# Fitting an antibody to a DUF3240 protein

The surface this antibody covers, on a bacterial DUF3240 domain-containing protein, centres on a helix rich in charged side chains. Beside it lie a patch of strand and the end of another helix, which runs into a leucine-bearing loop.

Target: MKLIVVMSIEEYADHLRKLFITHKVPVYSEAPIQGFKLHQEQHEQDDWFVHRHLTIYSHLIFAFVAADKAQELLSAIENYSKENKLLNPIRAFQLAVENAV

Starting antibody Fv: VH: DVQLQESGPSLVKPSQTLSLTCSVTGDPSRVQLGSWIRKFPGNRLEYMGYVFLKEEPEYNPSLKSRISITRDTSKNQYYLDLNSVTTEDTATYYCANGMLSYWGQGTLVTVSA VL: DIVLTQSPATLSVTPGNSVSLSCRASQSVYFHLHWYQQKSHESPRLLIKYISIRLSGIPSRFRGRGRGTRFRLSINSVETEDFGMYFCQQRESDPYTFGGGTKLEIK

Here is the predicted structure of the unmutated complex.
């Protein structure tokens, strides 16, 4: 069993929810979230990484699914992001579930 | 940090097509979903539909046979076409982003002979 | 379509008093319920998203609550600038729908 966690800006939230429905995720949870920047560090070394963009995330969707469904969802989110050339990248993760009650 | 503004005719004859433009200025990355909403006399609001990125537009089923929402990213504009209008389409038309947190000023469109 | 029923249609209040506006959905909209204010000759303004989250610049006297099918917008100590129309909106299911509105007016 895997935990899928997806973070995005609020603008994408309704469409990500529909993506979960389209991929037949029977149970998921979502919440608005408040993302923060603690510091705007302007290090010379950080300037080396010119493609480091700090998206402040404001929406969270997650679900507990089988491992093959988790991989299916990650691929779908990646394809959605590429096809639409999203200006604010979606972050999606799968995590192993060690125990559950 | 983003502004939306509707433009188009204020008077349209029955059976014609109502065509409106929404122009986005400031930071257009804040408007990746373009919405159209109208307010009828009597304060009833109707969500007409939207266009989102490169996806097919989504329309209110009550309008699906008559409505077209399109977008031109090179001009930072999106458009509403409503075909075969009647006097019942008289309303104030607004464009907005997907969260409806940025609205245009609205444009009154009257449909009359 | 999800029908949102707002009550009362008109609410008369003396400035300084508190009010509560009701929005009822024909089926659950979970937390996808939002509130808008529209003053005369202005565009609608998003006040509160996701039941209870005020947008930046919205005074703390505006508070949203509810769940499922029953929602309320409270305005503590109404100020003269608060008079106008208030709409609830759901974005749980297509098509997105608005309530019929509550007019807040001076008593």
């Amino acid at each position: 069993m895997k935990l899928i966690v997806v973070m995005s800006i609020e603008e994408y939230a309704d469409h990500l929810r529909k993506l979960f429905i389209t991929h037949k995720v029977p149970v998921y949870s979502e919440a608005p979230i408040q993302g923060f920047k603690l510091h705007q560090e302007q290090h010379e070394q950080d300037d080396w990484f010119v493609h480091r963009h700090l998206t402040i995330y404001s929406h969270l969707i997650f679900a507990f699914v089988a491992a093959d469904k988790a991989q299916e969802l990650l691929s779908a989110i990646e394809n959605y992001s590429k096809e639409n050339k999203l200006l604010n990248p979606i972050r999606a993760f799968q995590l192993a579930v060690e125990n559950a009650v | 940090d983003v502004q939306l503004q509707e433009s188009g005719p204020s008077l349209v004859k029955p059976s014609q097509t109502l065509s409106l433009t929404c122009s986005v200025t400031g930071d257009p990355s804040r408007v990746q979903l373009g919405s159209w909403i109208r307010k009828f006399p009597g304060n009833r609001l109707e969500y007409m539909g939207y266009v989102f990125l490169k996806e097919e537009p989504e329309y209110n089923p009550s309008l699906k046979s008559r409505i077209s929402i399109t977008r031109d990213t090179s001009k930072n504009q999106y458009y509403l076409d409503l075909n075969s209008v009647t006097t019942e389409d008289t309303a104030t038309y607004y464009c907005a982003n997907g969260m409806l947190s940025y609205w245009g000023q609205g444009t009154l469109v009257t449909v009359s002979a | 379509d999800i029908v949102l029923t707002q009550s009362p249609a008109t609410l008369s209040v003396t400035p300084g008093n508190s009010v509560s506006l009701s929005c009822r959905a024909s089926q659950s909209v979970y937390f996808h319920l939002h509130w808008y204010q529209q003053k005369s000759h202005e565009s609608p303004r998003l006040l509160i998203k996701y039941i209870s989250i005020r947008l930046s610049g919205i005074p703390s006297r505006f508070r949203g609550r509810g769940r499922g099918t029953r929602f309320r917008l409270s305005i503590n100590s109404v100020e003269t600038e608060d008079f106008g129309m208030y709409f609830c909106q759901q974005r749980e299911s297509d098509p997105y729908t608005f309530g019929g509105g509550t007019k807040l007016e001076i008593k």

Every structure and outcome here is predicted, and none is measured. H: and L: mark the antibody's heavy and light chains, each numbered sequentially; unprefixed residues belong to the target. Each candidate is built from, and compared with, the best design so far: the incumbent.

## Candidate 1

Problem: What does H:M99->N do in CDR-H3?

Solution: Predicted binding is improved, making this the incumbent. Methionine rests against E10, whereas asparagine hydrogen-bonds to it and also contacts E11. A polar amide probably suits this acidic spot better.

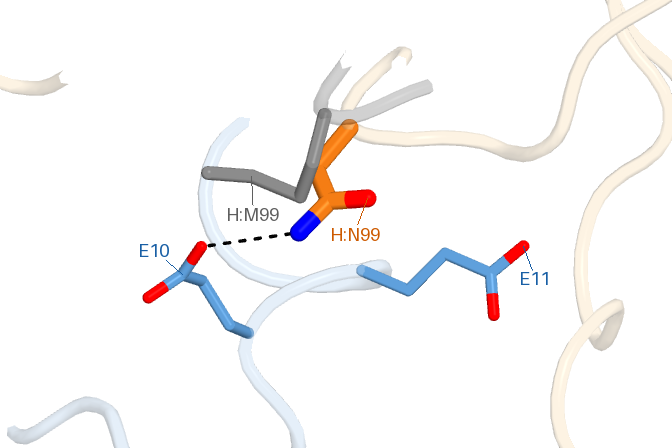
H:M99->N beside E10 and E11, with the old side chain gray, the new one orange and target residues blue. Only one of the repeated predictions is pictured each time, with dashes for its possible hydrogen bonds; the text follows the consensus of the predictions, so the two can differ.

## Candidate 2

Problem: How do H:G98->Y, H:N99->H and L:Y50->V fare together?

Solution: The modelled interface deteriorates sharply. The old residues engage E10, E11 and P32, but no reliable pose emerges for their replacements. Crowding by tyrosine at the glycine site is one possible cause.

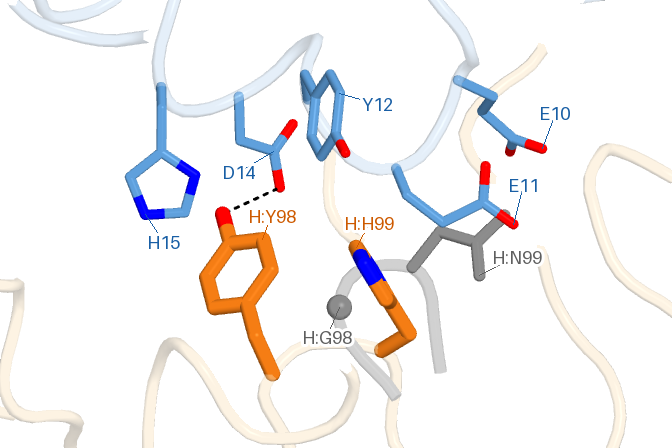
H:N99->H and H:G98->Y with E10, E11, Y12, D14 and H15.

## Candidate 3

Problem: What follows from L:F31->M, L:R54->L and L:E92->D?

Solution: The modelled interface improves, and all three mutations carry forward. The contacts do not explain why. L:M31 keeps P32 but loses E30, L:D92 keeps a backbone hydrogen bond to R17 but loses the salt bridge, and position L:54 makes no lasting contact either way.

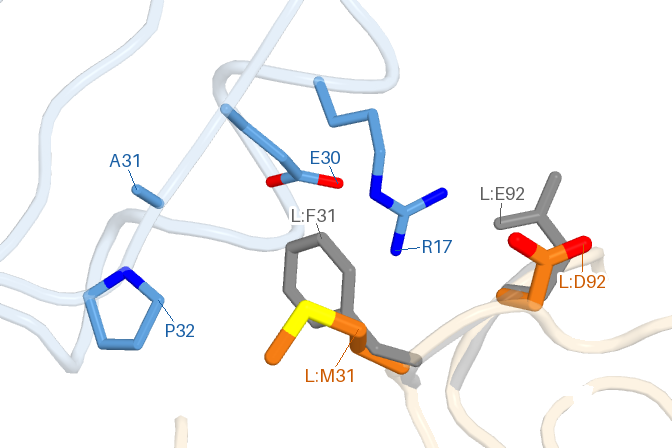
L:F31->M and L:E92->D with R17, E30 and P32.

## Candidate 4

Problem: What comes of H:L53->N, H:E58->F and L:D94->T?

Solution: Predicted binding is greatly reduced. H:N53 gains a hydrogen bond to the N84 backbone, while H:F58 finds no stable partner. K18 loses both its salt bridge with L:D94 and its hydrogen bond with H:Y50, plausibly outweighing that gain.

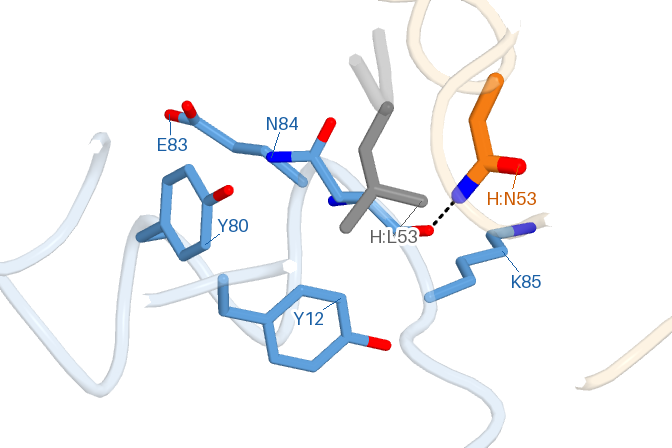
H:L53->N with Y80, E83, N84 and K85.

## Candidate 5

Problem: Does the charge-preserving H:K54->R matter?

Solution: Yes, predicted binding is reduced. Lysine grazes E83, and arginine only grazes E83 and N84. The cost may lie nearby, where H:Y50 loses hydrogen bonds to H15 and K18, and H:F52 leaves H15.

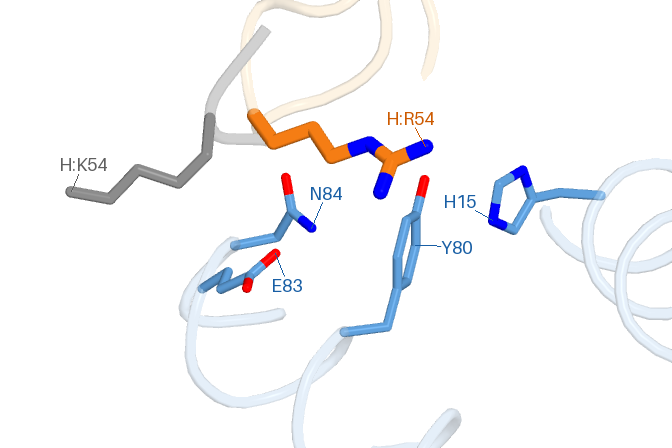
H:K54->R with H15, Y80, E83 and N84.

## Candidate 6

Problem: What happens with H:N97->L, L:R91->H and L:D92->L?

Solution: The modelled interface deteriorates severely, leaving no dependable pose. In the incumbent, these positions contact E11, D14 and R17. Mostly neutral histidine is probably a poor substitute for the arginine that pairs with D14, though any of the three mutations could contribute.

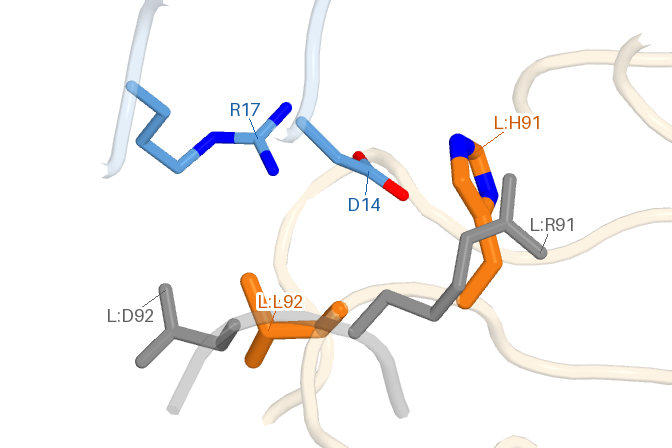
L:R91->H and L:D92->L with D14 and R17.

## Candidate 7

Problem: How does H:Q32->E affect the design?

Solution: Predicted binding is reduced. Glutamate adds hydrogen bonds to Y12, N88 and the L87 backbone, but gives up glutamine's contact with I9. Packing against E11, Y12 and D14 is lost elsewhere, which may offset the new bonds.

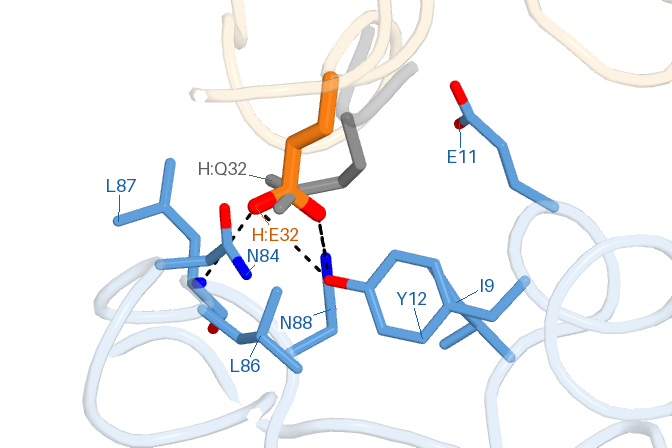
H:Q32->E with I9, Y12, L87 and N88.

## Candidate 8

Problem: Where do H:R30->Q, H:L53->Y and H:K54->Y lead?

Solution: Predicted binding is strongly reduced. Position H:30 still just brushes E11, H:Y53 skims K85 and L87, and H:Y54 settles against N84 and K85. The added packing apparently cannot cover the costs, which may include the lost H:Y50 bond to K18.

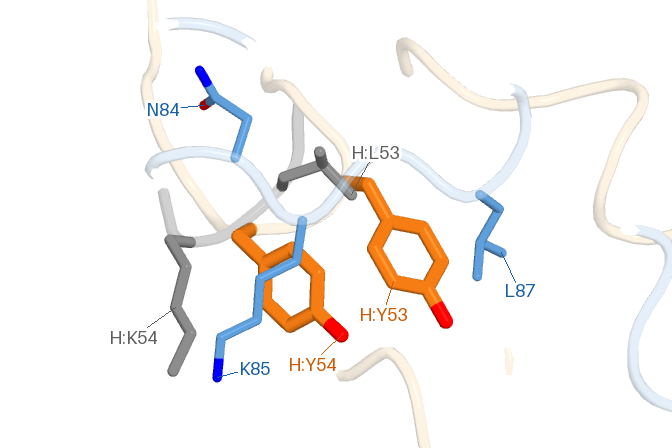
H:K54->Y and H:L53->Y with N84, K85 and L87, the old binder overlaid on the new pose.

## Candidate 9

Problem: What does L:Y96->P do in CDR-L3?

Solution: The modelled interface deteriorates. Tyrosine lies against K18 and hydrogen-bonds to it; proline, lacking its reach and hydroxyl, makes no lasting contact. H:Y50 also releases K18, suggesting that the two tyrosines hold this lysine together.

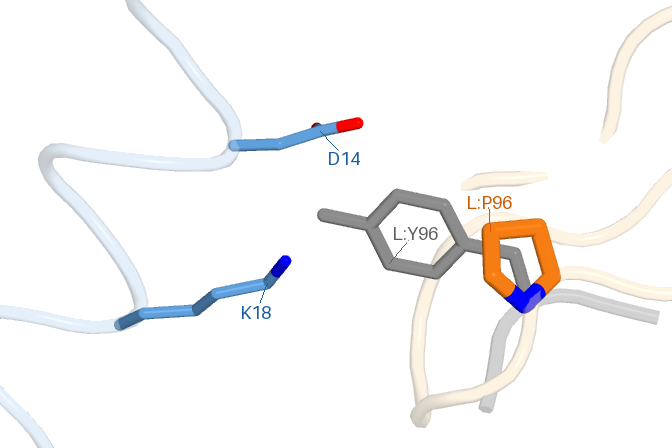
L:Y96->P with D14 and K18.

## Candidate 10

Problem: What if H:Q32->E comes with H:L33->Q and H:L53->A?

Solution: Predicted binding is improved, and the trio enters the incumbent. H:E32 again bonds to Y12, L87 and N88. H:Q33 trades leucine's packing on E11 and Y12 for a hydrogen bond to H15, and H:A53 meets N84 where leucine had no steady partner. H:K54 and H:E55 gain contacts too. Since the glutamate alone is unfavorable, its companions appear to make the difference.

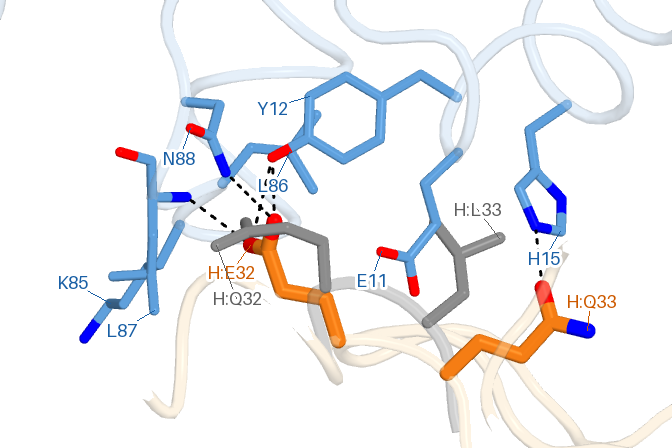
H:Q32->E and H:L33->Q with E11, Y12, H15, L87 and N88.

## Candidate 11

Problem: How do H:S29->I, H:G98->R and L:Y96->F play out?

Solution: The modelled interface deteriorates markedly. H:I29 shifts its packing from L87 to target H53 and N88. H:R98 brings positive charge near K18, while L:F96 lacks the hydroxyl that bonded to D14 and K18. Repulsion and lost hydrogen bonds are both plausible causes.

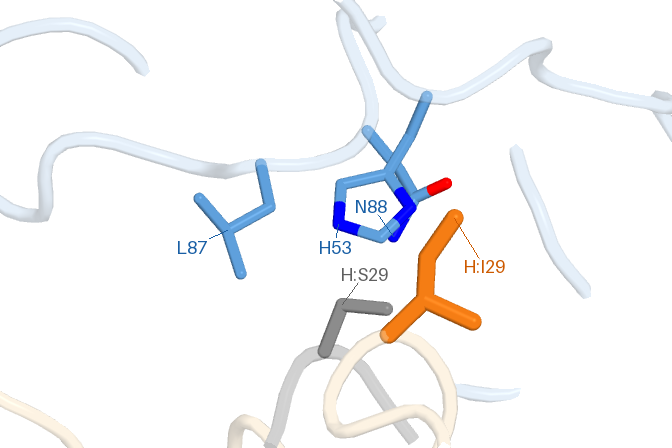
H:S29->I with target H53, L87 and N88.

## Candidate 12

Problem: What about three reversions, H:Q33->L, H:A53->L and L:D92->E?

Solution: Predicted binding is much reduced. L:E92 regains its R17 salt bridge and H:L53 still meets N84, but H:L33 loses the hydrogen bonds to E11 and H15. H:Y50 also lets go of H15 and K18, so a looser hold on this helix may be responsible.

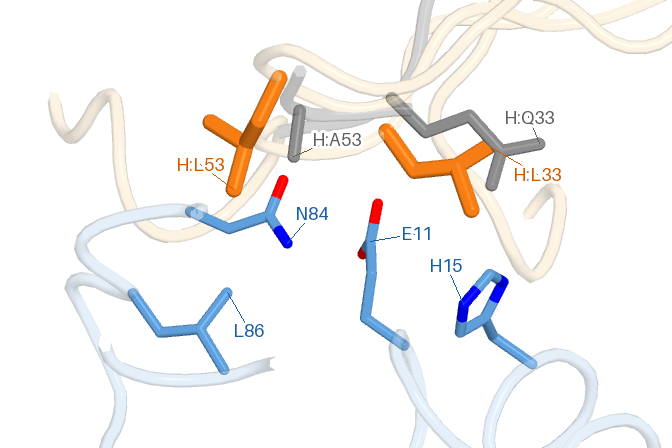
H:Q33->L and H:A53->L with E11, H15, N84 and L86.

## Candidate 13

Problem: What results from H:E32->L, H:Q33->Y and L:H32->Y?

Solution: The modelled interface deteriorates substantially. The pose shifts, both heavy-chain positions exchange their hydrogen bonds for packing alone, and L:Y32 keeps the bond to E30 but not to R17. Packing seems a poor replacement for this polar network.

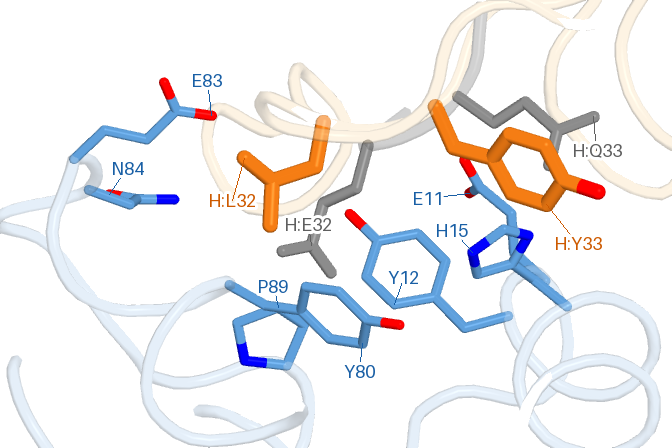
H:E32->L and H:Q33->Y with E11, Y12, H15 and E83, the old binder overlaid on the new pose.

## Candidate 14

Problem: How does H:K54->R behave alongside H:S101->R?

Solution: Predicted binding is improved, and both are kept. H:R54 repeats lysine's contacts with N84 and K85, position H:101 stays without a stable partner, and H:G98 regains a backbone hydrogen bond to E11. Extra positive charge might suit the acidic patch, but neither mutation is isolated in this background.

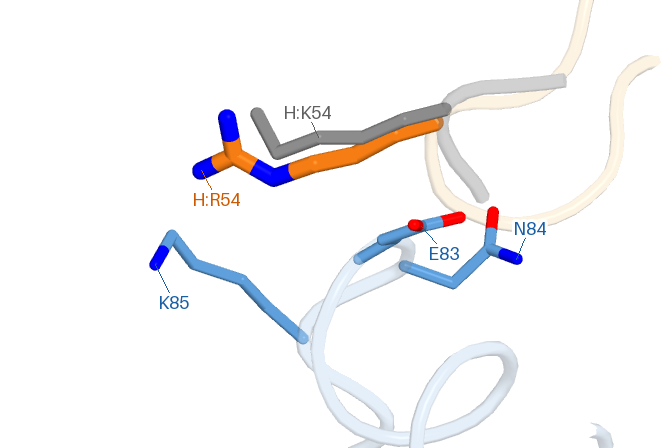
H:K54->R with E83, N84 and K85.

## Candidate 15

Problem: What is the effect of H:N97->A with L:Y50->L?

Solution: Predicted binding is sharply reduced. Alanine loses a glancing contact with E11, and leucine keeps P32 but drops E10. The backbone hydrogen bonds from H:E32, H:Q33 and H:G98 to E11 all vanish, suggesting that the disturbance spreads.

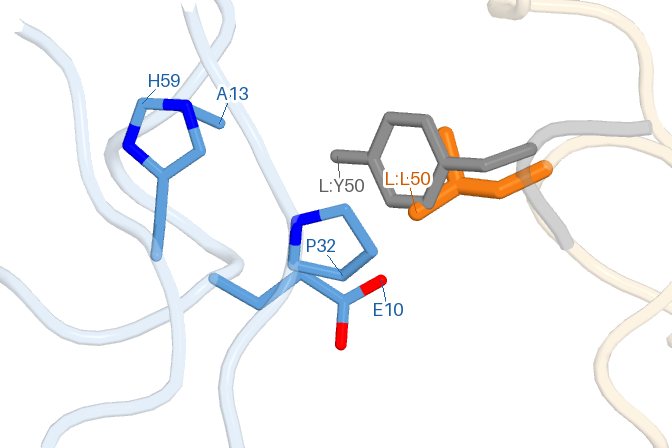
L:Y50->L with E10, A13, P32 and H59.

## Candidate 16

Problem: What does H:E32->I do alone?

Solution: The modelled interface deteriorates. Isoleucine rests against E11 and Y12 but makes none of glutamate's hydrogen bonds, and H:S29 loses L87 and N88. A polar side chain here seems to help secure the target's loop.

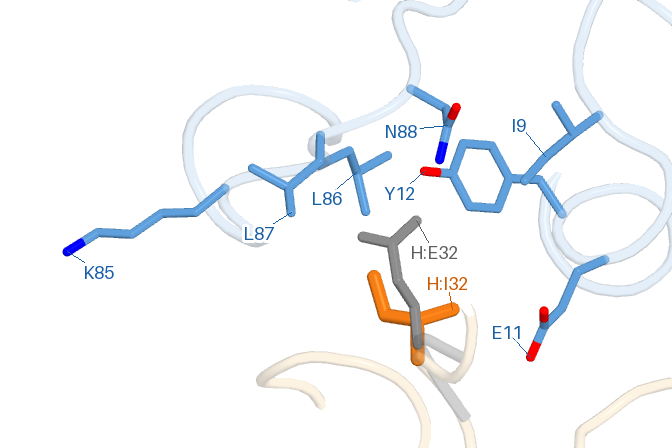
H:E32->I with E11, Y12, L87 and N88.

## Candidate 17

Problem: How does H:G98->L combine with L:R91->N?

Solution: Predicted binding is heavily reduced. L:N91 keeps the backbone bond to R17 but cannot form the D14 salt bridge. H:L98 merely brushes E11 and H15, and the same three backbone bonds to E11 disappear. Either mutation could be responsible.

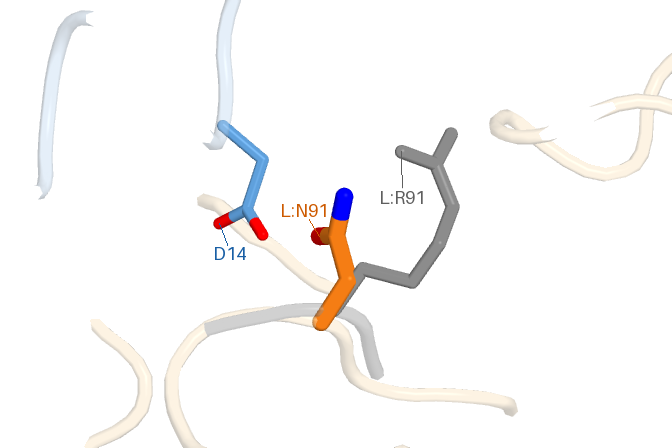
L:R91->N with D14.

## What this target wants

Candidate 14 is the best overall, with a confidently modelled interface and predicted binding far improved over the start. It carries H:Q32->E, H:L33->Q, H:L53->A, H:K54->R, H:M99->N, H:S101->R, L:F31->M, L:R54->L and L:E92->D.

Final antibody Fv: VH: DVQLQESGPSLVKPSQTLSLTCSVTGDPSRVEQGSWIRKFPGNRLEYMGYVFAREEPEYNPSLKSRISITRDTSKNQYYLDLNSVTTEDTATYYCANGNLRYWGQGTLVTVSA VL: DIVLTQSPATLSVTPGNSVSLSCRASQSVYMHLHWYQQKSHESPRLLIKYISILLSGIPSRFRGRGRGTRFRLSINSVETEDFGMYFCQQRDSDPYTFGGGTKLEIK

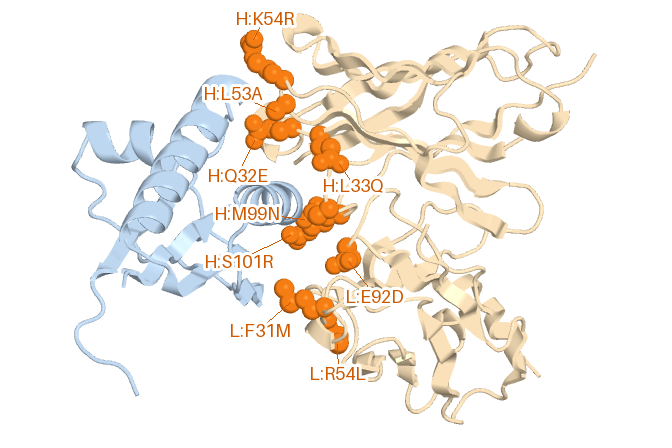
The final complex, with the target pale blue, the binder pale orange and side chains that differ from the start as orange spheres.

The predictions favor polar partners along the charged helix: L:K49 and the amide of H:N99 for E10, positive L:R91 for D14, and H:Q33 for H15. K18 is held by acidic L:D94 and two tyrosines, H:Y50 and L:Y96, while E11 takes backbone hydrogen bonds from H:E32, H:Q33 and H:G98.

Around this centre, the favored design packs aromatic H:F52 against Y12, H15, Y80 and L86, and L:Y50 against E10 and P32. L:H32 bridges R17 and E30. Polar H:E32 holds the L87–N88 loop, though it is preferred to glutamine only in the company of H:Q33 and small H:A53.

The predictions argue against stripping K18 of partners, disturbing the backbone bonds to E11, or making H:32 hydrophobic. Bulky replacements for H:G98 and loss of the L:R91 charge also look unfavorable, although both appear only alongside other mutations.